# Fitting a helical minibinder to ribosomal protein uS4

Our target was uS4, a protein of the small ribosomal subunit, from the archaeal class Nitrososphaeria. The sequence we used may cover just one domain of it.

Target sequence: MGDPRKSKKNYNRPRSIWTSDQISSELYVVGSYGLRNKRELWKAQTEIARIRNQARALLSLSIDVRHEKETQLLNYISRLGLVSSGSSLDDVLNLKIEDILERRLQTIIMKKSNLKSPYQARQLVVHGHVSLGNRKINLPGYLVRKEEESQILVHFTPAIETSESIKNN

Starting binder, 83 residues: HMTKEERRERLIELIEEEIRLFMAAFEQQIRDIRRMEARLARRGGNDPELRRDLREARRELRESQRQFAKDIREKLELLAAEQ

The two are predicted to dock like this:
């Protein structure tokens, strides 16, 4: 199905000008957040693109039609801790991939526990040293909701913090 | 400011963009799953972390498909409401 709009030529533009900068940015993000593979980075990219597309769709509507859907979207984004109460659709459009990555359990653990690297935080989560309320959670990519943040408990042992090779504990 | 027809056209553009986002995501997810399956087969199935990653990737594929269907339905409802 052809697009009669004037922007069709732009869809076929080569990406060569920005390919090196995009690759460097992705490697930086993967390293900075301790992502295990490109799938984790790409999941976050897809989610932010989806959220932005939803916000743009609502902004394209007349006010009569969008109010309930706007409230639903803003409540969802606010519950994830990505925007504050009273935020607007424009604030949703300003979200960046880093905002989603900051809500990963792995990232929150690294920062709350003042760890040297995101990989150390990932190991704590995977090996069952993190609890959410009274249950252990081992999903580094779990997106921590705003209300859950205060329920996170990290159970360090000195042997694990100083050496990962100690297996008798 | 925007006419009814211009709002409908904009919404259709956003639907087309959602389809492009889904198709790109789907193709990459399938490629990634196939790579993990091949790797697990080479190890005779004896890689628990890879098994977990594969299970997670398959779940994410199903979730992506459900989310796409939900998003498209919602935009079609918005398009109908702009009658």

The site was mostly helical. It ran from the target's Arg39 and Trp42, past Thr46, Arg50, Asn53 and Ala57, to a loop bearing Leu61 and Ser62, with Val65 and Lys69 just beyond. The binder laid two helices against it.

All the structures and binding effects you will meet here were predicted by computer, and none was measured in a laboratory. A script chose each substitution and made it on the baseline, meaning the best design up to that point.

## Nonpolar positions on the binder's helices

We began with p.Leu78Asp on the binder, and predicted binding fell far below the baseline. Leu78, in the second helix, had rested against the target's Leu61 and Lys69. With aspartate there, the model could not place the binder reliably. You might expect an acid to suit a nearby lysine, but aspartate is short and costly to strip of water, and it probably could not replace the nonpolar contact with Leu61.

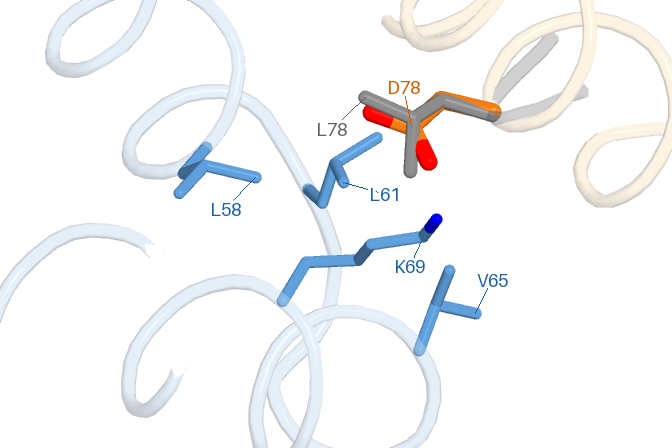
The p.Leu78Asp variant laid onto the baseline's pose near Leu58, Leu61, Val65 and Lys69, with the old side chain gray, the new one orange and target residues blue. Here and below, any dashes link polar atoms that lie close in one sampled model; some don't hold up in repeat predictions, and the text doesn't count them.

For p.Ala25Leu, the model predicted greatly improved binding. The small alanine in the first helix had touched the target's Trp42, whereas leucine lay against Thr46. The binder's Leu21 and Phe22 now met Thr46 too, and its Leu14 gained contact with the target's Asn53. The likely benefit was a snugger nonpolar cluster around the threonine, enough to outweigh losing a salt bridge from binder Glu60 to target Lys43 and a hydrogen bond from binder Asp71 to target Gln54. This variant became the baseline.

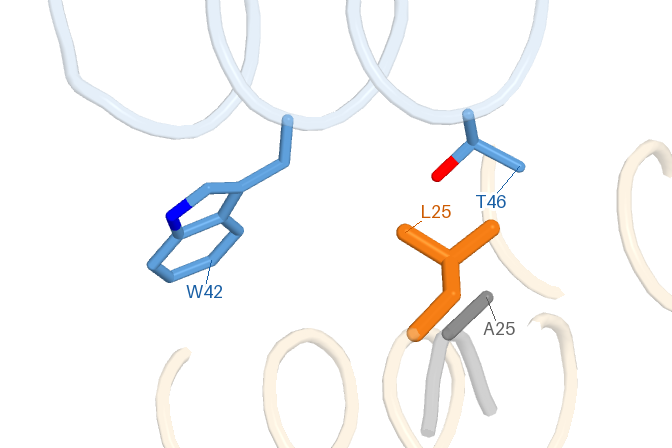
The p.Ala25Leu substitution beside the target's Trp42 and Thr46.

Relative to that new baseline, p.Leu14Ser was predicted to bind worse. Leu14, also in the first helix, had lain across the target's Asn53, Arg56 and Ala57, with a backbone hydrogen bond to Asn53. Serine kept that bond and added another to Asn53, but gave up the packing. The binder's Leu11 also lost touch with Ala57, although its Met2 reached the target's Ser60. Apparently the added hydrogen bond did not pay for uncovering Ala57, so we kept leucine.

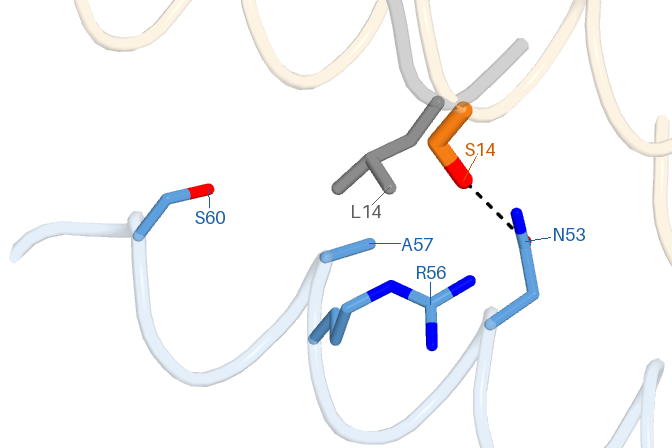
The p.Leu14Ser substitution with the target's Asn53, Arg56, Ala57 and Ser60.

With p.Leu50Ile on the binder, predicted binding stayed about level. Neither side chain at this second-helix position made lasting contact with the target. Exchanging similar hydrophobic residues away from the interface presumably changed little that mattered, and the baseline stood.

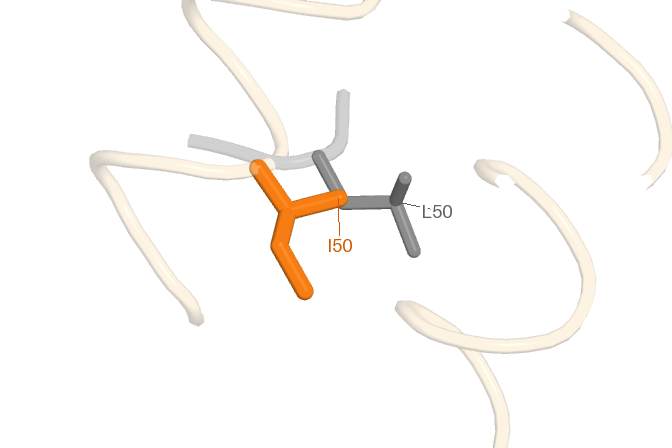
The p.Leu50Ile substitution, with no target residue near enough to be drawn.

## Polar side chains along the target's helix

The prediction for p.Glu18Arg was severely impaired binding. The binder's Glu18, in the first helix, had only grazed the target's Arg50 and Asn53, yet the arginine variant yielded no trustworthy complex. One plausible reading is that a long, positive side chain was unwelcome beside Arg50, where a negative one had been comfortable.

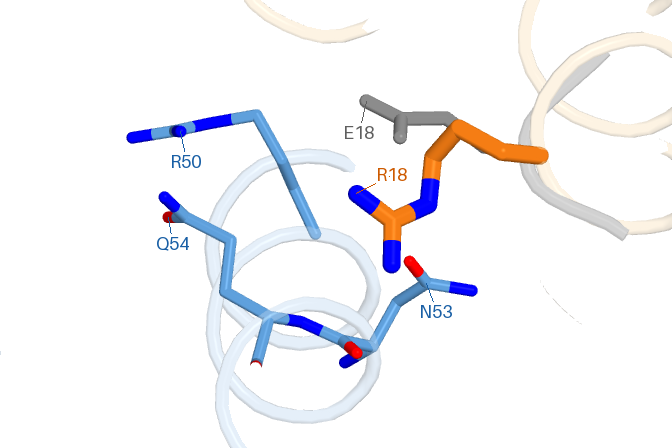
The p.Glu18Arg variant laid onto the baseline's pose near the target's Arg50, Asn53 and Gln54.

Compared with the baseline, p.Lys75Arg was expected to bind far worse. Lys75 had reached from the binder's second helix to hydrogen-bond with the target's Asn53. With arginine, the binder's placement became uncertain, leaving no new contacts to inspect. The charge was the same, so I suspect shape: a broad, flat guanidinium group may not have fitted where lysine's compact amine did.

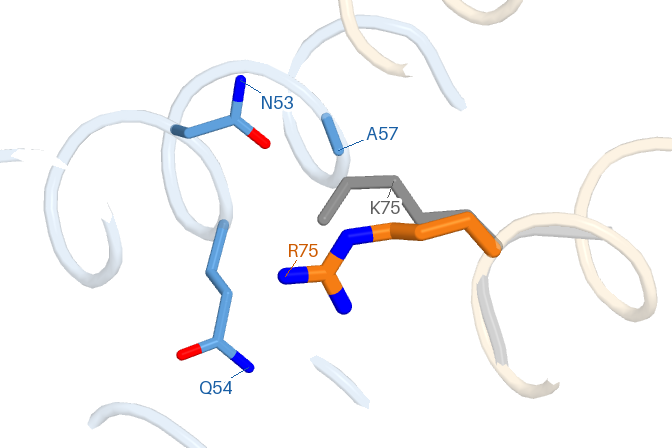
The p.Lys75Arg variant laid onto the baseline's pose near the target's Asn53, Gln54 and Ala57.

Then came p.Glu60Asp, which left modelled binding essentially flat. Glutamate in the binder's second helix had formed a salt bridge with the target's Arg39, and the shorter aspartate paired with Lys43 instead. With positive partners at either reach, this patch seemed content with either acid. We stayed with glutamate.

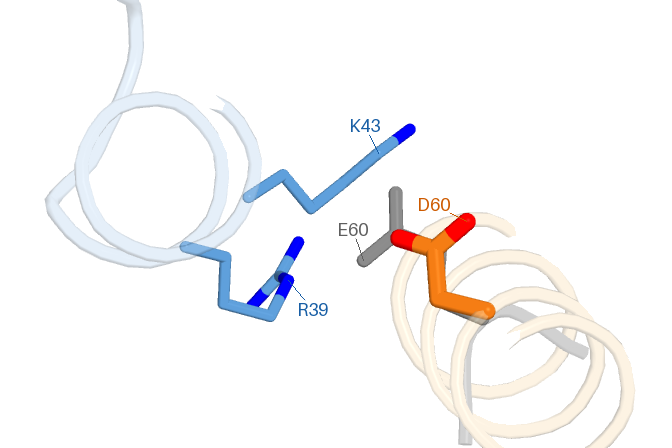
The p.Glu60Asp substitution with the target's Arg39 and Lys43.

For p.Gln29Glu, the model predicted much weaker binding. Gln29, in the first helix, had just brushed the target's Trp42. Glutamate made a salt bridge with the target's Lys43, and the whole binder shifted. Its Asp71 regained the hydrogen bond to Gln54, but its Phe22 left Thr46, and its Arg7 and Arg10 left Ser62 and Ser60, respectively. The new ion pair may have come at the price of a poorer fit along the helix, and the variant was dropped.

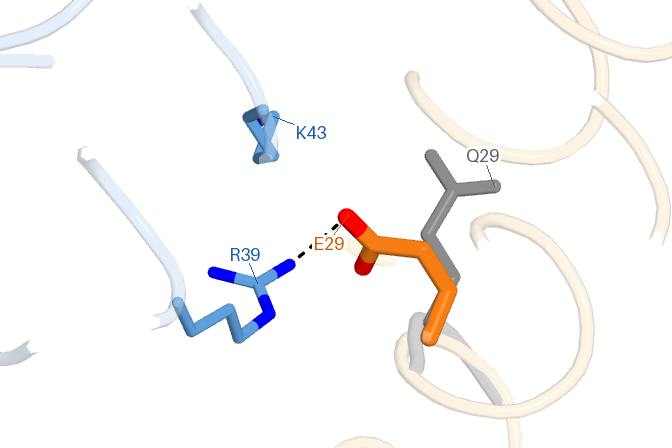
The p.Gln29Glu substitution near the target's Arg39 and Lys43, with the old binder laid onto the new pose.

## The first helix opposite Ala57 and Asn53

Against the baseline, p.Leu11Phe was predicted to bind better. The binder's Leu11 had covered the target's Ala57, while phenylalanine spanned both Ala57 and Leu61. Alanine's tiny side chain leaves room above it, and the ring likely filled that room while reaching more nonpolar surface. Elsewhere, binder Asp71 recovered its hydrogen bond to Gln54 and binder Glu74 formed a salt bridge with Lys69, while binder Arg7 let go of Leu61 and Ser62. From here on, the baseline carried both Phe11 and Leu25.

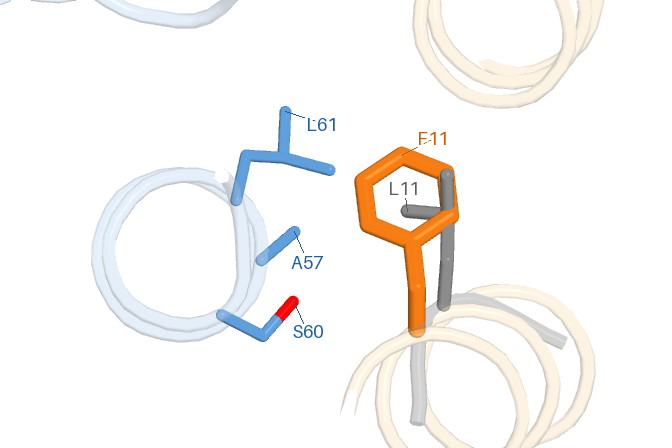
The p.Leu11Phe substitution with the target's Ala57, Ser60 and Leu61.

With p.Glu18Gln on the binder, predicted binding went down. Where glutamate had skimmed the target's Arg50 and Asn53, glutamine settled against Asn53, and the bond between binder Asp71 and target Gln54 disappeared. These side chains are nearly the same shape, so the result suggested that the negative charge near Arg50 was useful even without a steady salt bridge. Glutamate stayed.

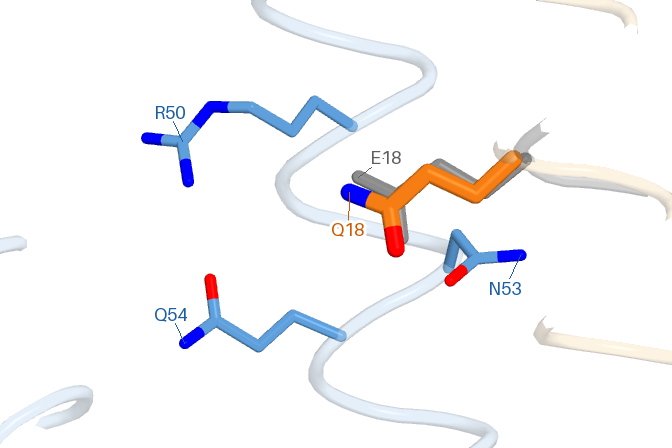
The p.Glu18Gln substitution with the target's Arg50, Asn53 and Gln54.

The model predicted roughly unaltered binding for p.Leu14Ala. Alanine kept the backbone hydrogen bond to the target's Asn53 and the contact with Ala57, but no longer reached Arg56. The binder's Arg10 also parted from Ser60, and its Asp71 from Gln54. Now recall the serine at this position: its trouble may have been polarity more than small size. That comparison was imperfect, because only the alanine variant had Phe11 nearby. Leucine remained in the baseline.

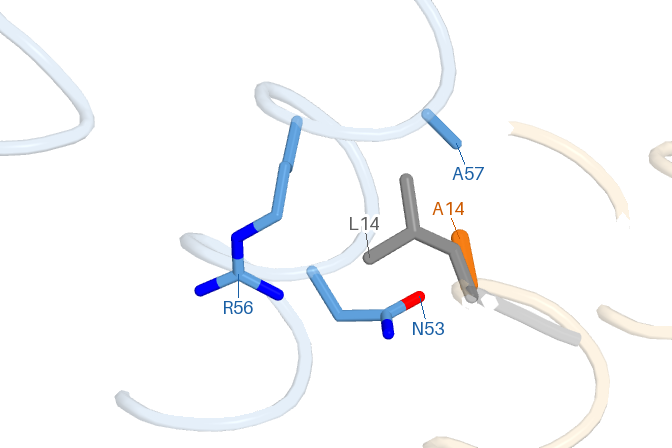
The p.Leu14Ala substitution with the target's Asn53, Arg56 and Ala57.

Relative to the baseline, p.Glu18Asp was expected to bind far worse. Aspartate kept the charge, and in place of glutamate's glancing contacts it pressed against the target's Asn53 and hydrogen-bonded to it. Meanwhile, the binder's Leu14 lost its backbone bond to that same asparagine, and its Leu21 came away from Thr46 and Ala49. So charge alone was evidently insufficient. The shorter acid may have drawn Asn53 into a different arrangement and unsettled the neighboring packing.

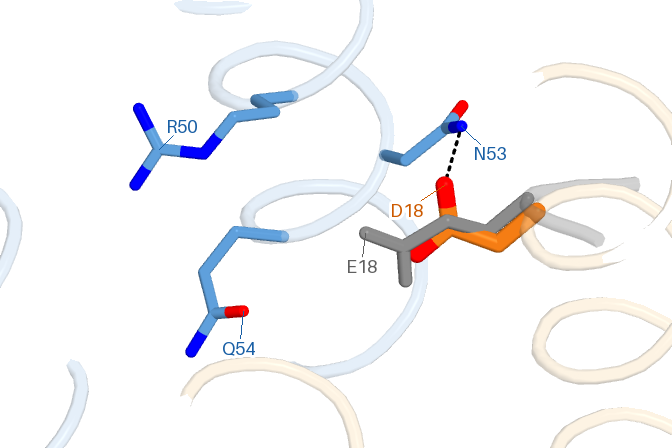
The p.Glu18Asp substitution with the target's Arg50, Asn53 and Gln54.

## From the Ser62 loop across the middle of the site

With p.Glu82Trp, computed binding held about steady. Glu82, at the end of the binder's second helix, had touched the target's Leu61 and Val65 and hydrogen-bonded to both the backbone and side chain of Ser62. Tryptophan gave up those bonds and lay against Ser60 and Leu61. The binder's Arg7 and Phe11 gained contacts with Ser60, while its Arg10 lost one, and its Glu74 separated from Lys69. Gains and losses seemed to cancel, and the baseline was unchanged.

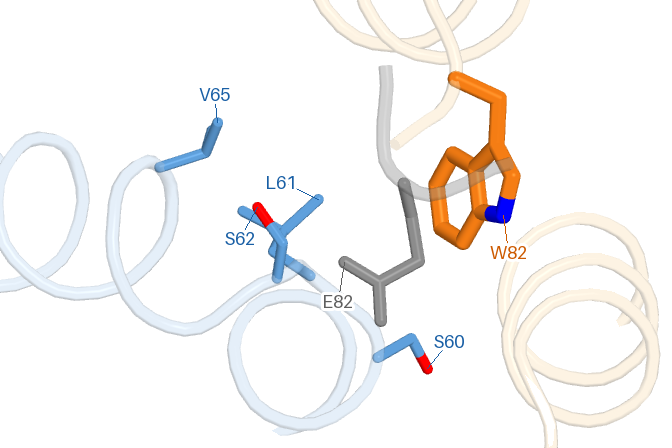
The p.Glu82Trp substitution with the target's Ser60, Leu61, Ser62 and Val65.

For p.Gln67Lys, the prediction was little change in binding. Gln67, in the second helix, had leaned on the target's Arg50. Lysine preserved that contact and added a salt bridge to the target's Glu47, but it also brought positive charge close to Arg50. Attraction and repulsion plausibly offset each other, and we kept glutamine.

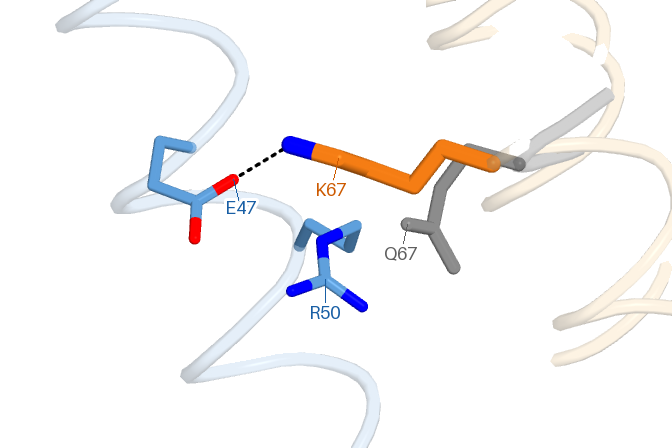
The p.Gln67Lys substitution with the target's Glu47 and Arg50.

Set beside the baseline, p.Glu74Asp was predicted to bind about the same. Both acids formed a salt bridge from the binder's second helix to the target's Lys69. Lysine is long and flexible, so it could presumably follow the shorter partner. The substitution was not carried forward.

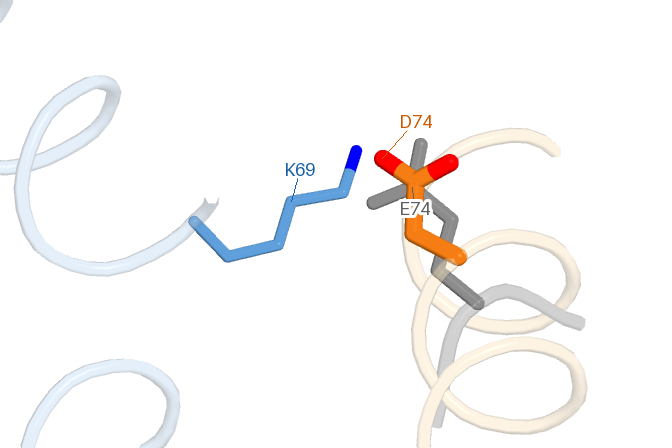
The p.Glu74Asp substitution with the target's Lys69.

With p.Glu18Phe on the binder, predicted binding dropped steeply. The ring lay against the target's Arg50 and Asn53, which glutamate had scarcely met, so the contacts alone did not explain the loss. Taken with the arginine, glutamine and aspartate variants, the result suggested that this polar spot needed both glutamate's charge and its reach.

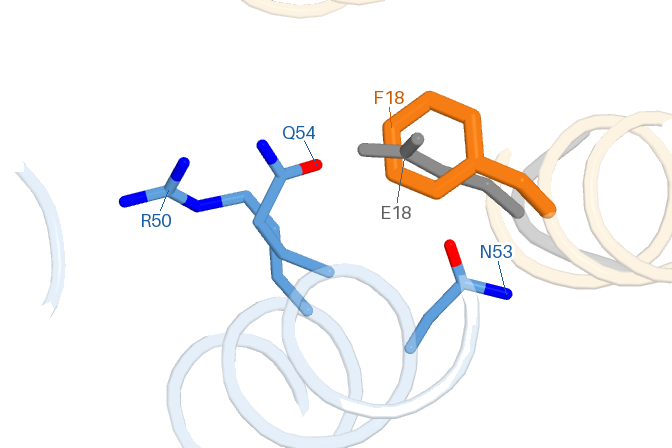
The p.Glu18Phe substitution with the target's Arg50, Asn53 and Gln54.

The model's prediction for p.Gln67Tyr was strongly impaired binding. Glutamine had fitted against the target's Arg50, but with tyrosine no dependable binding arrangement emerged. Since lysine had been tolerated here, my inference is that a slender, flexible side chain could make way for Arg50, whereas a rigid ring could not.

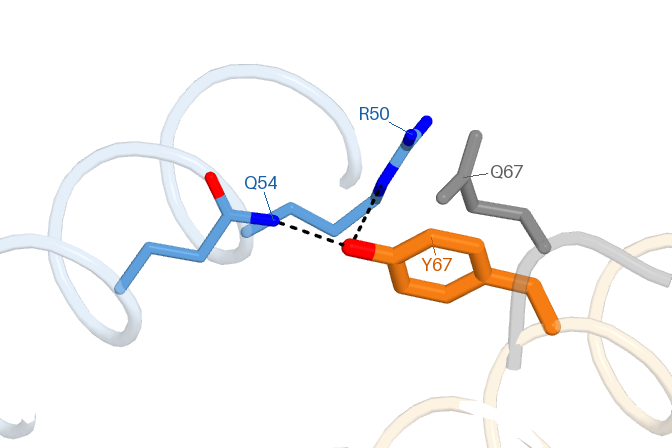
The p.Gln67Tyr substitution with the target's Arg50 and Gln54.

Relative to the baseline, p.Phe11Asn was predicted to bind much worse. The binder's Phe11 had covered the target's Ala57 and Leu61, and with asparagine the model could not settle on a complex. A small polar amide would likely have left that patch poorly covered, which agreed with the earlier preference for phenylalanine over leucine.

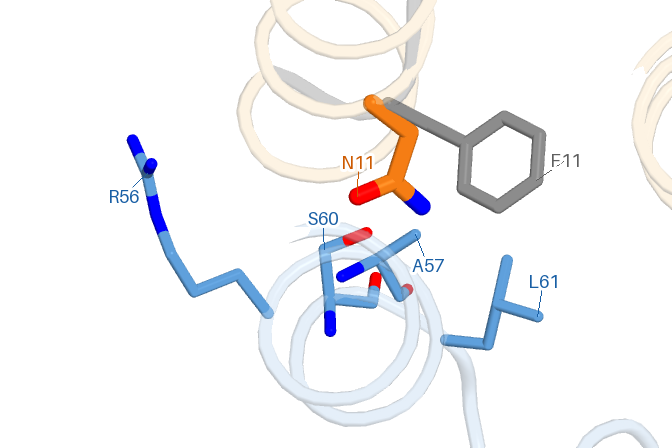
The p.Phe11Asn variant laid onto the baseline's pose near the target's Arg56, Ala57, Ser60 and Leu61.

## The interface as a whole

The best design carried p.Ala25Leu and p.Leu11Phe. Its interface was modelled with confidence, and it was predicted to bind far better than the starting design.

Final sequence: HMTKEERRERFIELIEEEIRLFMALFEQQIRDIRRMEARLARRGGNDPELRRDLREARRELRESQRQFAKDIREKLELLAAEQ

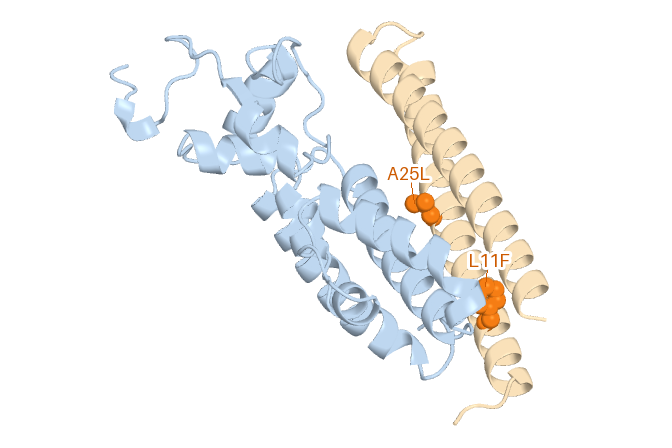
The whole final complex, with the target pale blue, the binder pale orange and the side chains that differ from the start as orange spheres.

So what did this target want? The predictions favored good nonpolar cover in two places. One was the target's Thr46, met by the binder's Leu25 alongside Leu21 and Phe22. The other was the target's Ala57 and Leu61, served by a large hydrophobic residue at binder position 11, leucine at 78, and leucine or alanine at 14. Small polar or charged replacements at 11, 14 and 78 all fared worse in the predictions.

Between those patches, around the target's Arg50 and Asn53, the predictions favored a precise polar fit: glutamate at binder position 18, lysine at 75, and a flexible glutamine or lysine at 67. The edges were more forgiving, accepting either acid at 60 and 74, and glutamate or tryptophan at 82. The things to avoid, by these predictions, were rings at 18 or 67, arginine at 18 or 75, a shorter or uncharged stand-in for Glu18, and glutamate at 29, where a new salt bridge came with a shifted binder and lost packing.